# Mutating an antibody Fv against a Spo0A homolog

A helix-borne methionine sat at the centre of the site, surrounded by heavy-chain side chains. It belonged to the target, the Stage 0 sporulation protein A homolog from Enterocloster bolteae. All complexes here were modelled, and all binding outcomes were predictions rather than measurements.

Target sequence: METRILIVSKDSYLRNQLYQILYTASYDCYLASTRLAASVICKMFTPDVIMIDIILPFRDIAELLKMVPADCSCNVIAIKPNLFPQPLIDYDIKYNLSQPLDYSSTMNLFSTLPNQP

Starting Fv: VH: EVQLVESGPALVKPTQTLTLTCSFSGFSLSASIFAASWIRQPPGKALEWLALILTVGEQVYITYSSSLKTRLTISKDTSKSQVVLTMTNMDPVDTATYYCARVHEHGDYFGREFGLWGRGTLVTVSS VL: QPVLTQPPSASGTPGQRVTISCSGSSSDIRILEASWYQQVPGTAPKLLIYGNSNRASGVPDRFSGSKSATSASLAISGLQSEDEADYYCAAKPASSPHDAVFGGGTKLTVL

Predicted complex (target, then binder):
């Protein structure tokens, strides 16, 4: 069974770029442009990794993070714009990728993620 | 008021492909988020989940029971207000009442609970 | 493949409280989300409880659900003759989160 990745972003270019990178690496990808769609996919398909574009409203990010149980093995990755002035502390997200994205940096991050329990 | 009605053959020969249709009334399948599922119940036995289809805008996501994955196909026909299940290589052990169900929704809640069920259709696979 | 275990039968008299349990096939199997269905013989199942403890629309207050890490419970207080039915739990087990798994069912008899 392939590792399931949920990509949450309003930016269709970013979603498609990540989709292409992850599909090439044989990941099973789910796309959401809203918090509601992301929530539905989380409930129904139980992603192993959730990638969140942090340009989303803080409230939407906070609501999505509530869906990740404290003892769950689901990994959350923040996708940062190339000029993100604020630290990630407010979002309590352990992993991140900075734009512009490329295959090698994305795969390098994925290689560091903990095993799924 | 939303209603679901299953239709398909009552009798199928072994090795044939079963096609079941779930017709929805009182609800538009073009909604931005839509989810439906198929469940079966052999006579006198427990419920068994088969497949789920989720559509989010133009995106379609499908999952199948792990044990039956290679035999199942689920699809949605929005213009006919139908969800269709196809099951290949039917066997007498597949004799069951087949139900379609709409996934339970309440406000923003969408879970893997089945809130609205059709009446079911009995499919008998001859020996 | 995960299995949800329910007692095959339960009984009570009108007015009593009855509980029906639902547990994983091993005491270590975690249940992420639990739901309960009522099935009167010859009819389709009806959702009673979703999301562990929420009553579906139109379900009387005398039905309640609860969950621990490895088990779920349906309670029916003020038992009535029309509560005689088969009851199924369903859950999304942690070991197979893509699947929906049903229990074997409990036949409730109202004496």
């Amino acid at each position: 069974m392939e590792t399931r990745i949920l990509i949450v972003s309003k930016d269709s270019y970013l979603r498609n770029q990540l989709y292409q990178i992850l599909y090439t690496a044989s990941y099973d990808c789910y796309l959401a442009s809203t918090r509601l769609a992301a929530s539905v996919i989380c409930k129904m398909f139980t992603p192993d990794v959730i990638m969140i574009d942090i340009i989303l409203p803080f409230r939407d990010i906070a609501e999505l993070l509530k869906m990740v149980p404290a003892d769950c093995s689901c990994n959350v990755i923040a996708i940062k714009p190339n000029l993100f002035p604020q630290p990630l502390i407010d979002y309590d997200i352990k992993y991140n990728l900075s734009q512009p994205l490329d295959y090698s940096s994305t795969m390098n991050l994925f290689s560091t993620l903990p095993n799924q329990p | 008021e939303v209603q679901l009605v299953e239709s398909g053959p009552a009798l199928v020969k072994p090795t044939q492909t079963l096609t079941l249709t779930c017709s929805f009334s009182g609800f538009s399948l073009s909604a931005s988020i839509f989810a439906a599922s198929w469940i079966r119940q052999p006579p006198g036995k427990a419920l068994e989940w088969l497949a789920l289809i989720l559509t989010v805008g133009e995106q379609v996501y499908i999952t199948y029971s792990s044990s039956l994955k290679t035999r199942l196909t689920i699809s949605k026909d929005t213009s006919k207000s139908q969800v269709v299940l196809t099951m290949t290589n039917m066997d007498p052990v597949d004799t069951a009442t087949y139900y379609c169900a709409r996934v339970h929704e309440h406000g923003d809640y969408f879970g893997r609970e089945f809130g609205l069920w059709g009446r079911g259709t009995l499919v008998t696979v001859s020996s | 493949q995960p299995v949800l275990t329910q007692p095959p039968s339960a009984s009570g008299t009108p007015g009593q409280r009855v509980t029906i349990s639902c547990s994983g096939s091993s005491s270590d199997i975690r249940i992420l989300e639990a739901s309960w269905y009522q099935q009167v013989p010859g009819t389709a199942p009806k959702l009673l409880i979703y999301g562990n403890s929420n009553r579906a629309s139109g379900v009387p207050d005398r039905f309640s659900g609860s969950k621990s890490a490895t088990s779920a419970s349906l309670a029916i207080s003020g038992l009535q003759s029309e509560d005689e039915a088969d009851y199924y739990c369903a859950a999304k087990p942690a070991s197979s989160p893509h699947d929906a798994v049903f229990g074997g069912g409990t036949k409730l008899t109202v004496l």

Numbering ran sequentially along each chain. The methionine, target M44, formed a hydrophobic patch with V40 and F45, bordered by the target's basic R4, R35 and K43. A script chose the mutations, applying each set to the working design, initially the starting Fv.

## 1. Heavy-chain F110->V and G111->S, light-chain E33->N

Binding-wise, this variant was predicted to be severely impaired. Heavy-chain F110 had rested on target V40 and M44, G111 had grazed M44, and light-chain E33 had formed a salt bridge with target K43. No reliable complex emerged, but a smaller hydrophobe and a lost charge were both plausible causes.

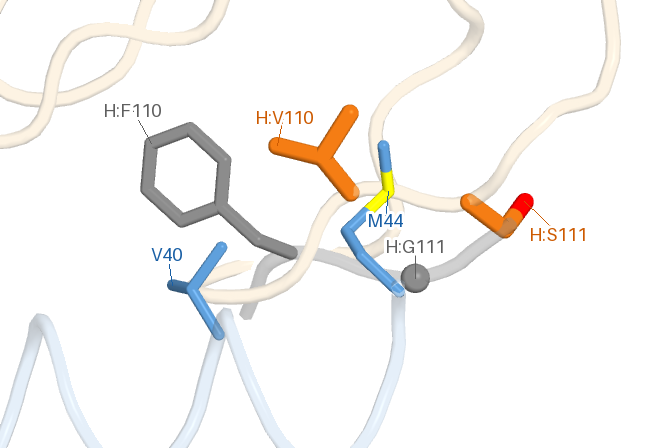
Heavy-chain F110->V and G111->S beside target V40 and M44, with old side chains gray, new ones orange and target residues blue. The close-ups each come from a single predicted structure, whose polar contacts are dashed; some don't hold up in repeat predictions, and the text doesn't count them.

## 2. Heavy-chain L54->Y and F110->Y, light-chain E33->M

In the model, this variant seemed to bind less strongly than the working design. Heavy-chain L54 had lain against target V40, M44 and F45. The new contacts were uncertain; two tyrosines may have crowded that patch, and methionine could not pair electrostatically with target K43.

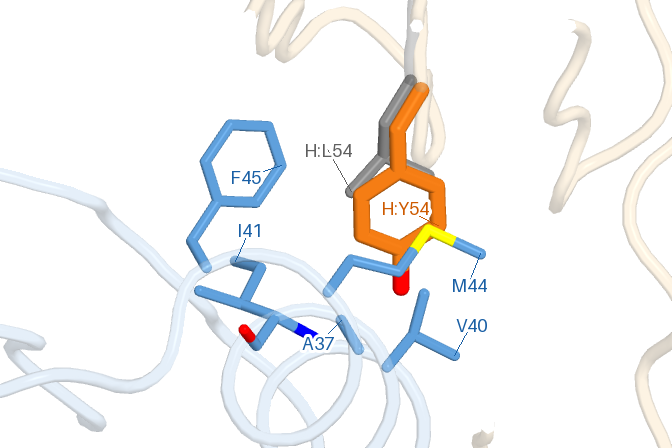
Heavy-chain L54->Y, overlaid on the earlier pose, near target V40, M44 and F45.

## 3. Heavy-chain L54->M, light-chain E33->Y

This variant was predicted to bind far worse, and its placement was unresolved. Methionine kept heavy-chain position 54 hydrophobic, though unbranched. As in the previous steps, the acid facing target K43 was gone, a possible shared cause that was never tested alone.

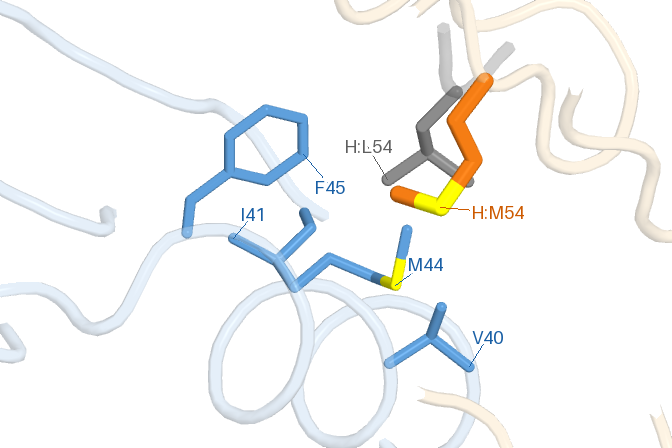
Heavy-chain L54->M among target V40, I41, M44 and F45.

## 4. Heavy-chain D108->E and F110->M, light-chain I31->Y

Predicted binding improved, and this variant became the working design. In CDR-H3, E108 kept the salt bridge to target R35 and the contact with L36, while M110 still covered target V40 and M44. Light-chain position 31 made no consistent contact before or after. Heavy-chain I33 gained target A37, and light-chain P97 exchanged target T46 for R4. A longer acid and a more flexible hydrophobe may have fitted better, but the contacts singled out no mutation.

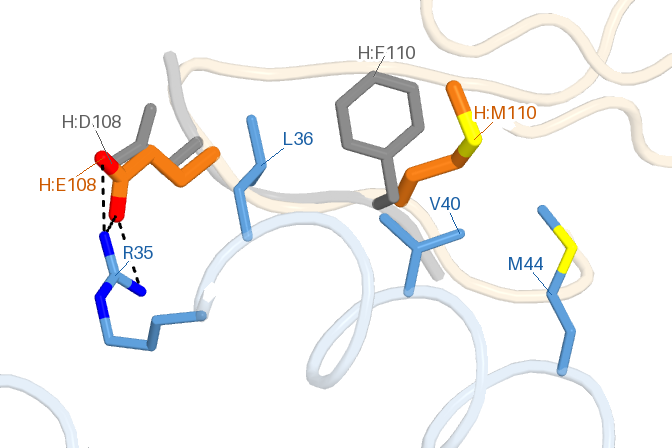
Heavy-chain D108->E and F110->M with target R35, L36, V40 and M44.

## 5. Heavy-chain I33->V and E108->D, light-chain K92->R

Modelling suggested much weaker binding than the working design's, with no dependable geometry. Heavy-chain I33 had touched target L36, A37 and V40, and light-chain K92 had hydrogen-bonded to target T46 and the K43 backbone. The shortened side chains may have lost reach, while arginine's broad tip may not have fitted lysine's place.

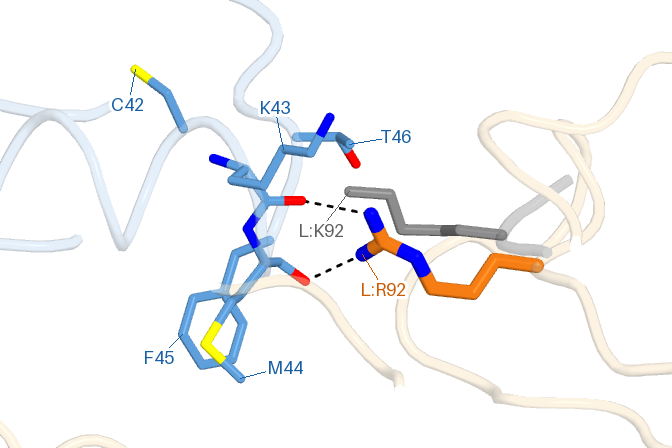
Light-chain K92->R near target K43, M44 and T46.

## 6. Heavy-chain Y61->F, light-chain S96->D

The variant was computed to bind far worse. Heavy-chain Y61 had nestled against target Y30 and F45 and hydrogen-bonded to the L31 backbone; light-chain S96 had only brushed target M1. Losing the tyrosine hydroxyl was a likely cost, although without a trustworthy structure the added acid could not be excluded.

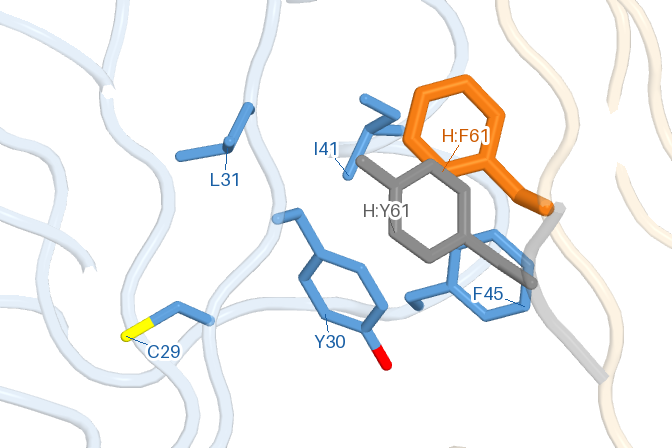
Heavy-chain Y61->F beside target Y30, L31 and F45.

## 7. Heavy-chain Y61->W and E108->D, light-chain K92->R

Modelled binding was heavily impaired, and the new contacts could not be assigned. Tryptophan was bulkier than tyrosine and lacked its hydroxyl for the target L31 backbone. The other two mutations, facing target R35 and K43, had also appeared in step 5 and could have contributed.

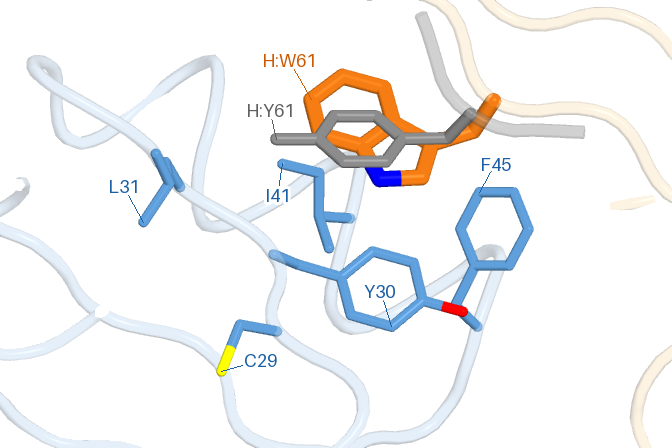
Heavy-chain Y61->W beside target Y30, L31 and F45.

## 8. Heavy-chain Y61->L, E108->F and Y109->V

By prediction, this variant seemed to bind much less strongly than the working design. It gave up the ring against target Y30 and F45, the acid paired with target R35, and the tyrosine lying on target K43. No convincing binding mode remained to separate these losses.

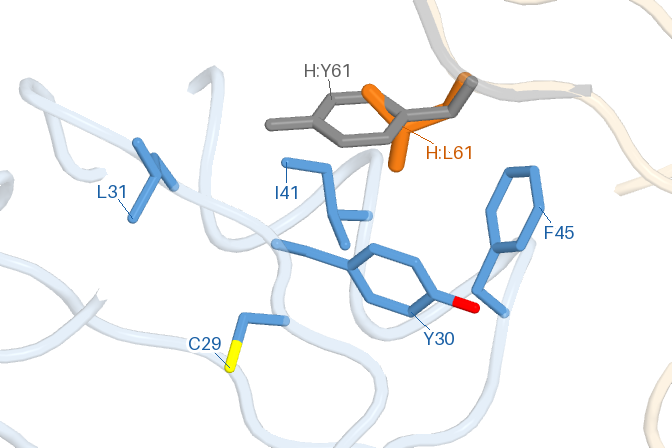
Heavy-chain Y61->L beside target Y30, L31 and F45.

## 9. Heavy-chain E108->I and M110->Y, light-chain H98->Y

This variant was expected to bind far worse and could not be placed reliably. Light-chain H98 had leaned on target M1 and R4. Isoleucine could not maintain the bridge to target R35, and tyrosine at heavy-chain 110, as in step 2, may have been too large or polar for target V40 and M44.

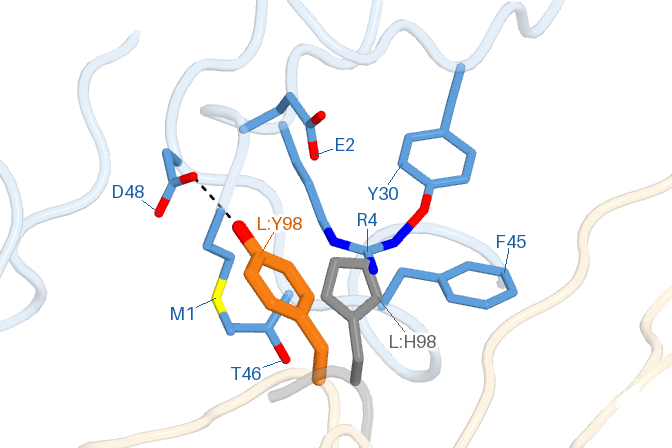
Light-chain H98->Y near target M1, E2 and R4.

## 10. Heavy-chain A35->F, Q59->L and E108->F

Binding-wise, the prediction was a large impairment. Heavy-chain A35 had sat directly against target M44, whereas Q59 had scarcely reached target L31. The resulting arrangement was uncertain, but a ring replacing alanine probably crowded M44, and target R35 again lost its acidic partner.

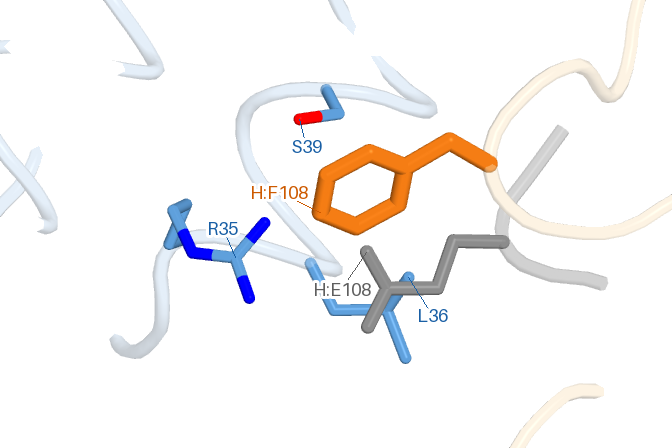
Heavy-chain E108->F with target R35, L36 and S39.

## 11. Heavy-chain R112->M, light-chain L32->N and K92->N

Computed binding appeared far weaker than the working design's, with no settled orientation. Heavy-chain R112 and light-chain K92 had hydrogen-bonded to the target backbone at M44 and K43, respectively; light-chain L32 had merely skimmed target D71. Methionine offered no side-chain donor, and asparagine was perhaps too short to replace lysine.

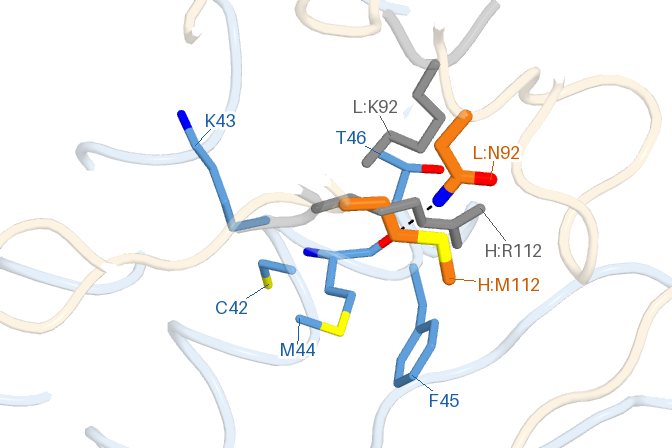
Light-chain K92->N and heavy-chain R112->M near target K43, M44 and T46.

## 12. Heavy-chain L54->A and R112->H, light-chain K92->H

The variant bound far worse in the prediction, which gave no credible interface. Alanine presumably left a gap over target V40, M44 and F45. The histidines, shorter and mostly neutral, may have missed the backbone carbonyls that arginine and lysine had reached.

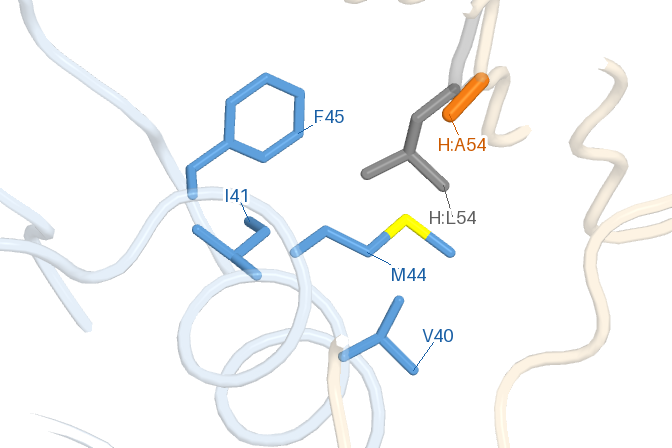
Heavy-chain L54->A, overlaid on the earlier pose, near target V40, M44 and F45.

## 13. Light-chain S96->I and P97->Y

Predicted binding was sharply impaired. Light-chain P97 had contacted target M1 and R4, with S96 at the fringe. These modest contacts did not explain so large a drop, and the new ones were indeterminate. Removing proline may have reshaped CDR-L3.

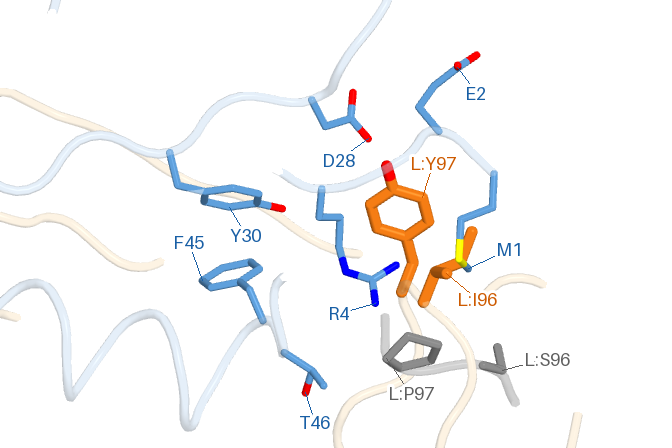
Light-chain S96->I and P97->Y, overlaid on the earlier pose, near target M1, R4 and T46.

## 14. Heavy-chain E108->D, Y109->V and G111->F

This variant seemed, computationally, to bind much less strongly than the working design. The side chains facing target R35 and K43 shrank, while a ring replaced a glycine lying just beside target K43 and M44. Distortion of CDR-H3 was plausible, though the model was too uncertain to show it.

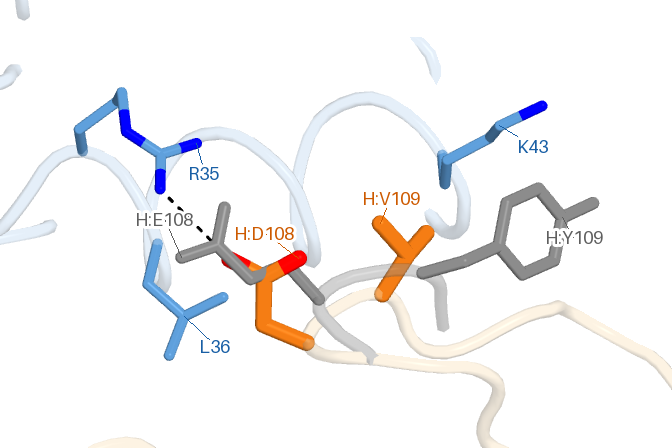
Heavy-chain E108->D and Y109->V with target R35, L36 and K43.

## 15. Heavy-chain G57->E, light-chain H98->R

This variant was predicted to bind far better and became the working design. Heavy-chain G57 had made no lasting contact. E57 lay against target A32, S33 and A37 and hydrogen-bonded to both the backbones and side chains of target S33 and T34, whose amides and hydroxyls suited a carboxylate.

Light-chain R98 gave up the histidine's contact with target M1 but formed salt bridges with target E2 and D28 and a hydrogen bond to the E2 backbone. Those acids probably offset the like charge of target R4, which it still touched. Heavy-chain V56 gained target A37 and I41, heavy-chain L52 gained target M44, and heavy-chain I33 lost target A37. Both mutations added polar contacts, so their shares could not be separated.

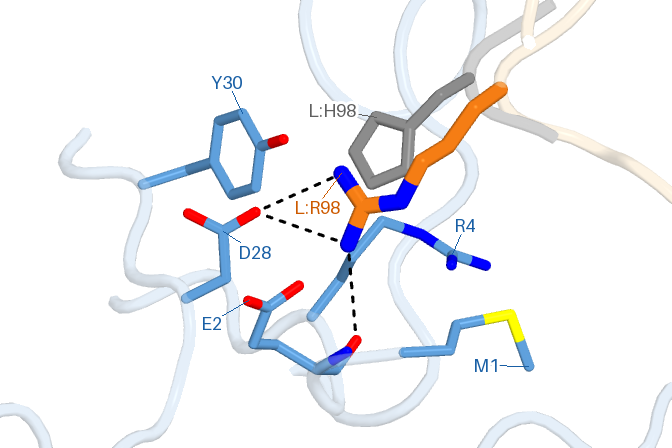
Light-chain H98->R with target E2, R4 and D28.

## The resulting design

The best design came from step 15 and carried heavy-chain G57->E, D108->E and F110->M with light-chain I31->Y and H98->R. It was predicted to bind far better than the starting Fv, with moderate confidence in its interface.

Final Fv: VH: EVQLVESGPALVKPTQTLTLTCSFSGFSLSASIFAASWIRQPPGKALEWLALILTVEEQVYITYSSSLKTRLTISKDTSKSQVVLTMTNMDPVDTATYYCARVHEHGEYMGREFGLWGRGTLVTVSS VL: QPVLTQPPSASGTPGQRVTISCSGSSSDIRYLEASWYQQVPGTAPKLLIYGNSNRASGVPDRFSGSKSATSASLAISGLQSEDEADYYCAAKPASSPRDAVFGGGTKLTVL

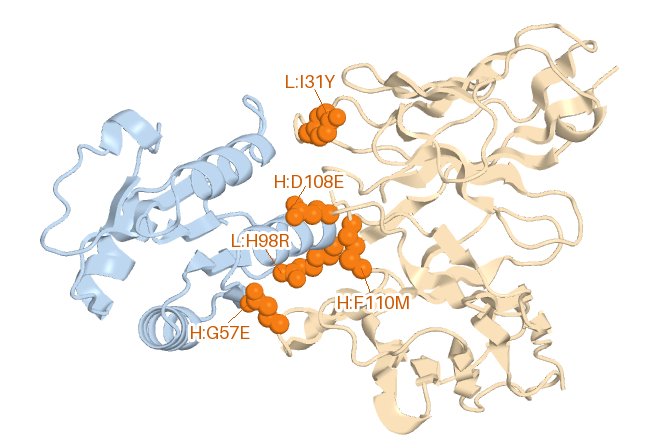
The final complex, with the target pale blue, the binder pale orange and side chains differing from the start as orange spheres.

## What the predictions favored

The predictions favored a close hydrophobic fit around target V40, M44 and F45, supplied by a small heavy-chain A35, aliphatic L52 and L54, and flexible M110. Heavy-chain Y61 added a ring against target Y30 and F45 and a hydroxyl for the L31 backbone.

Around that core, they favored acids at heavy-chain 108 for target R35, at light-chain 33 for target K43, and at heavy-chain 57 for target S33 and T34. Long basic donors, heavy-chain R112 and light-chain K92, suited the carbonyls at the end of the target helix, and light-chain R98 suited target E2 and D28.

Disfavored variants removed the established charged partners, replaced heavy-chain Y61 or light-chain P97, put rings at heavy-chain A35 or G111, or cut core residues down to alanine or valine. Since every step combined mutations, each single-position preference remained an inference.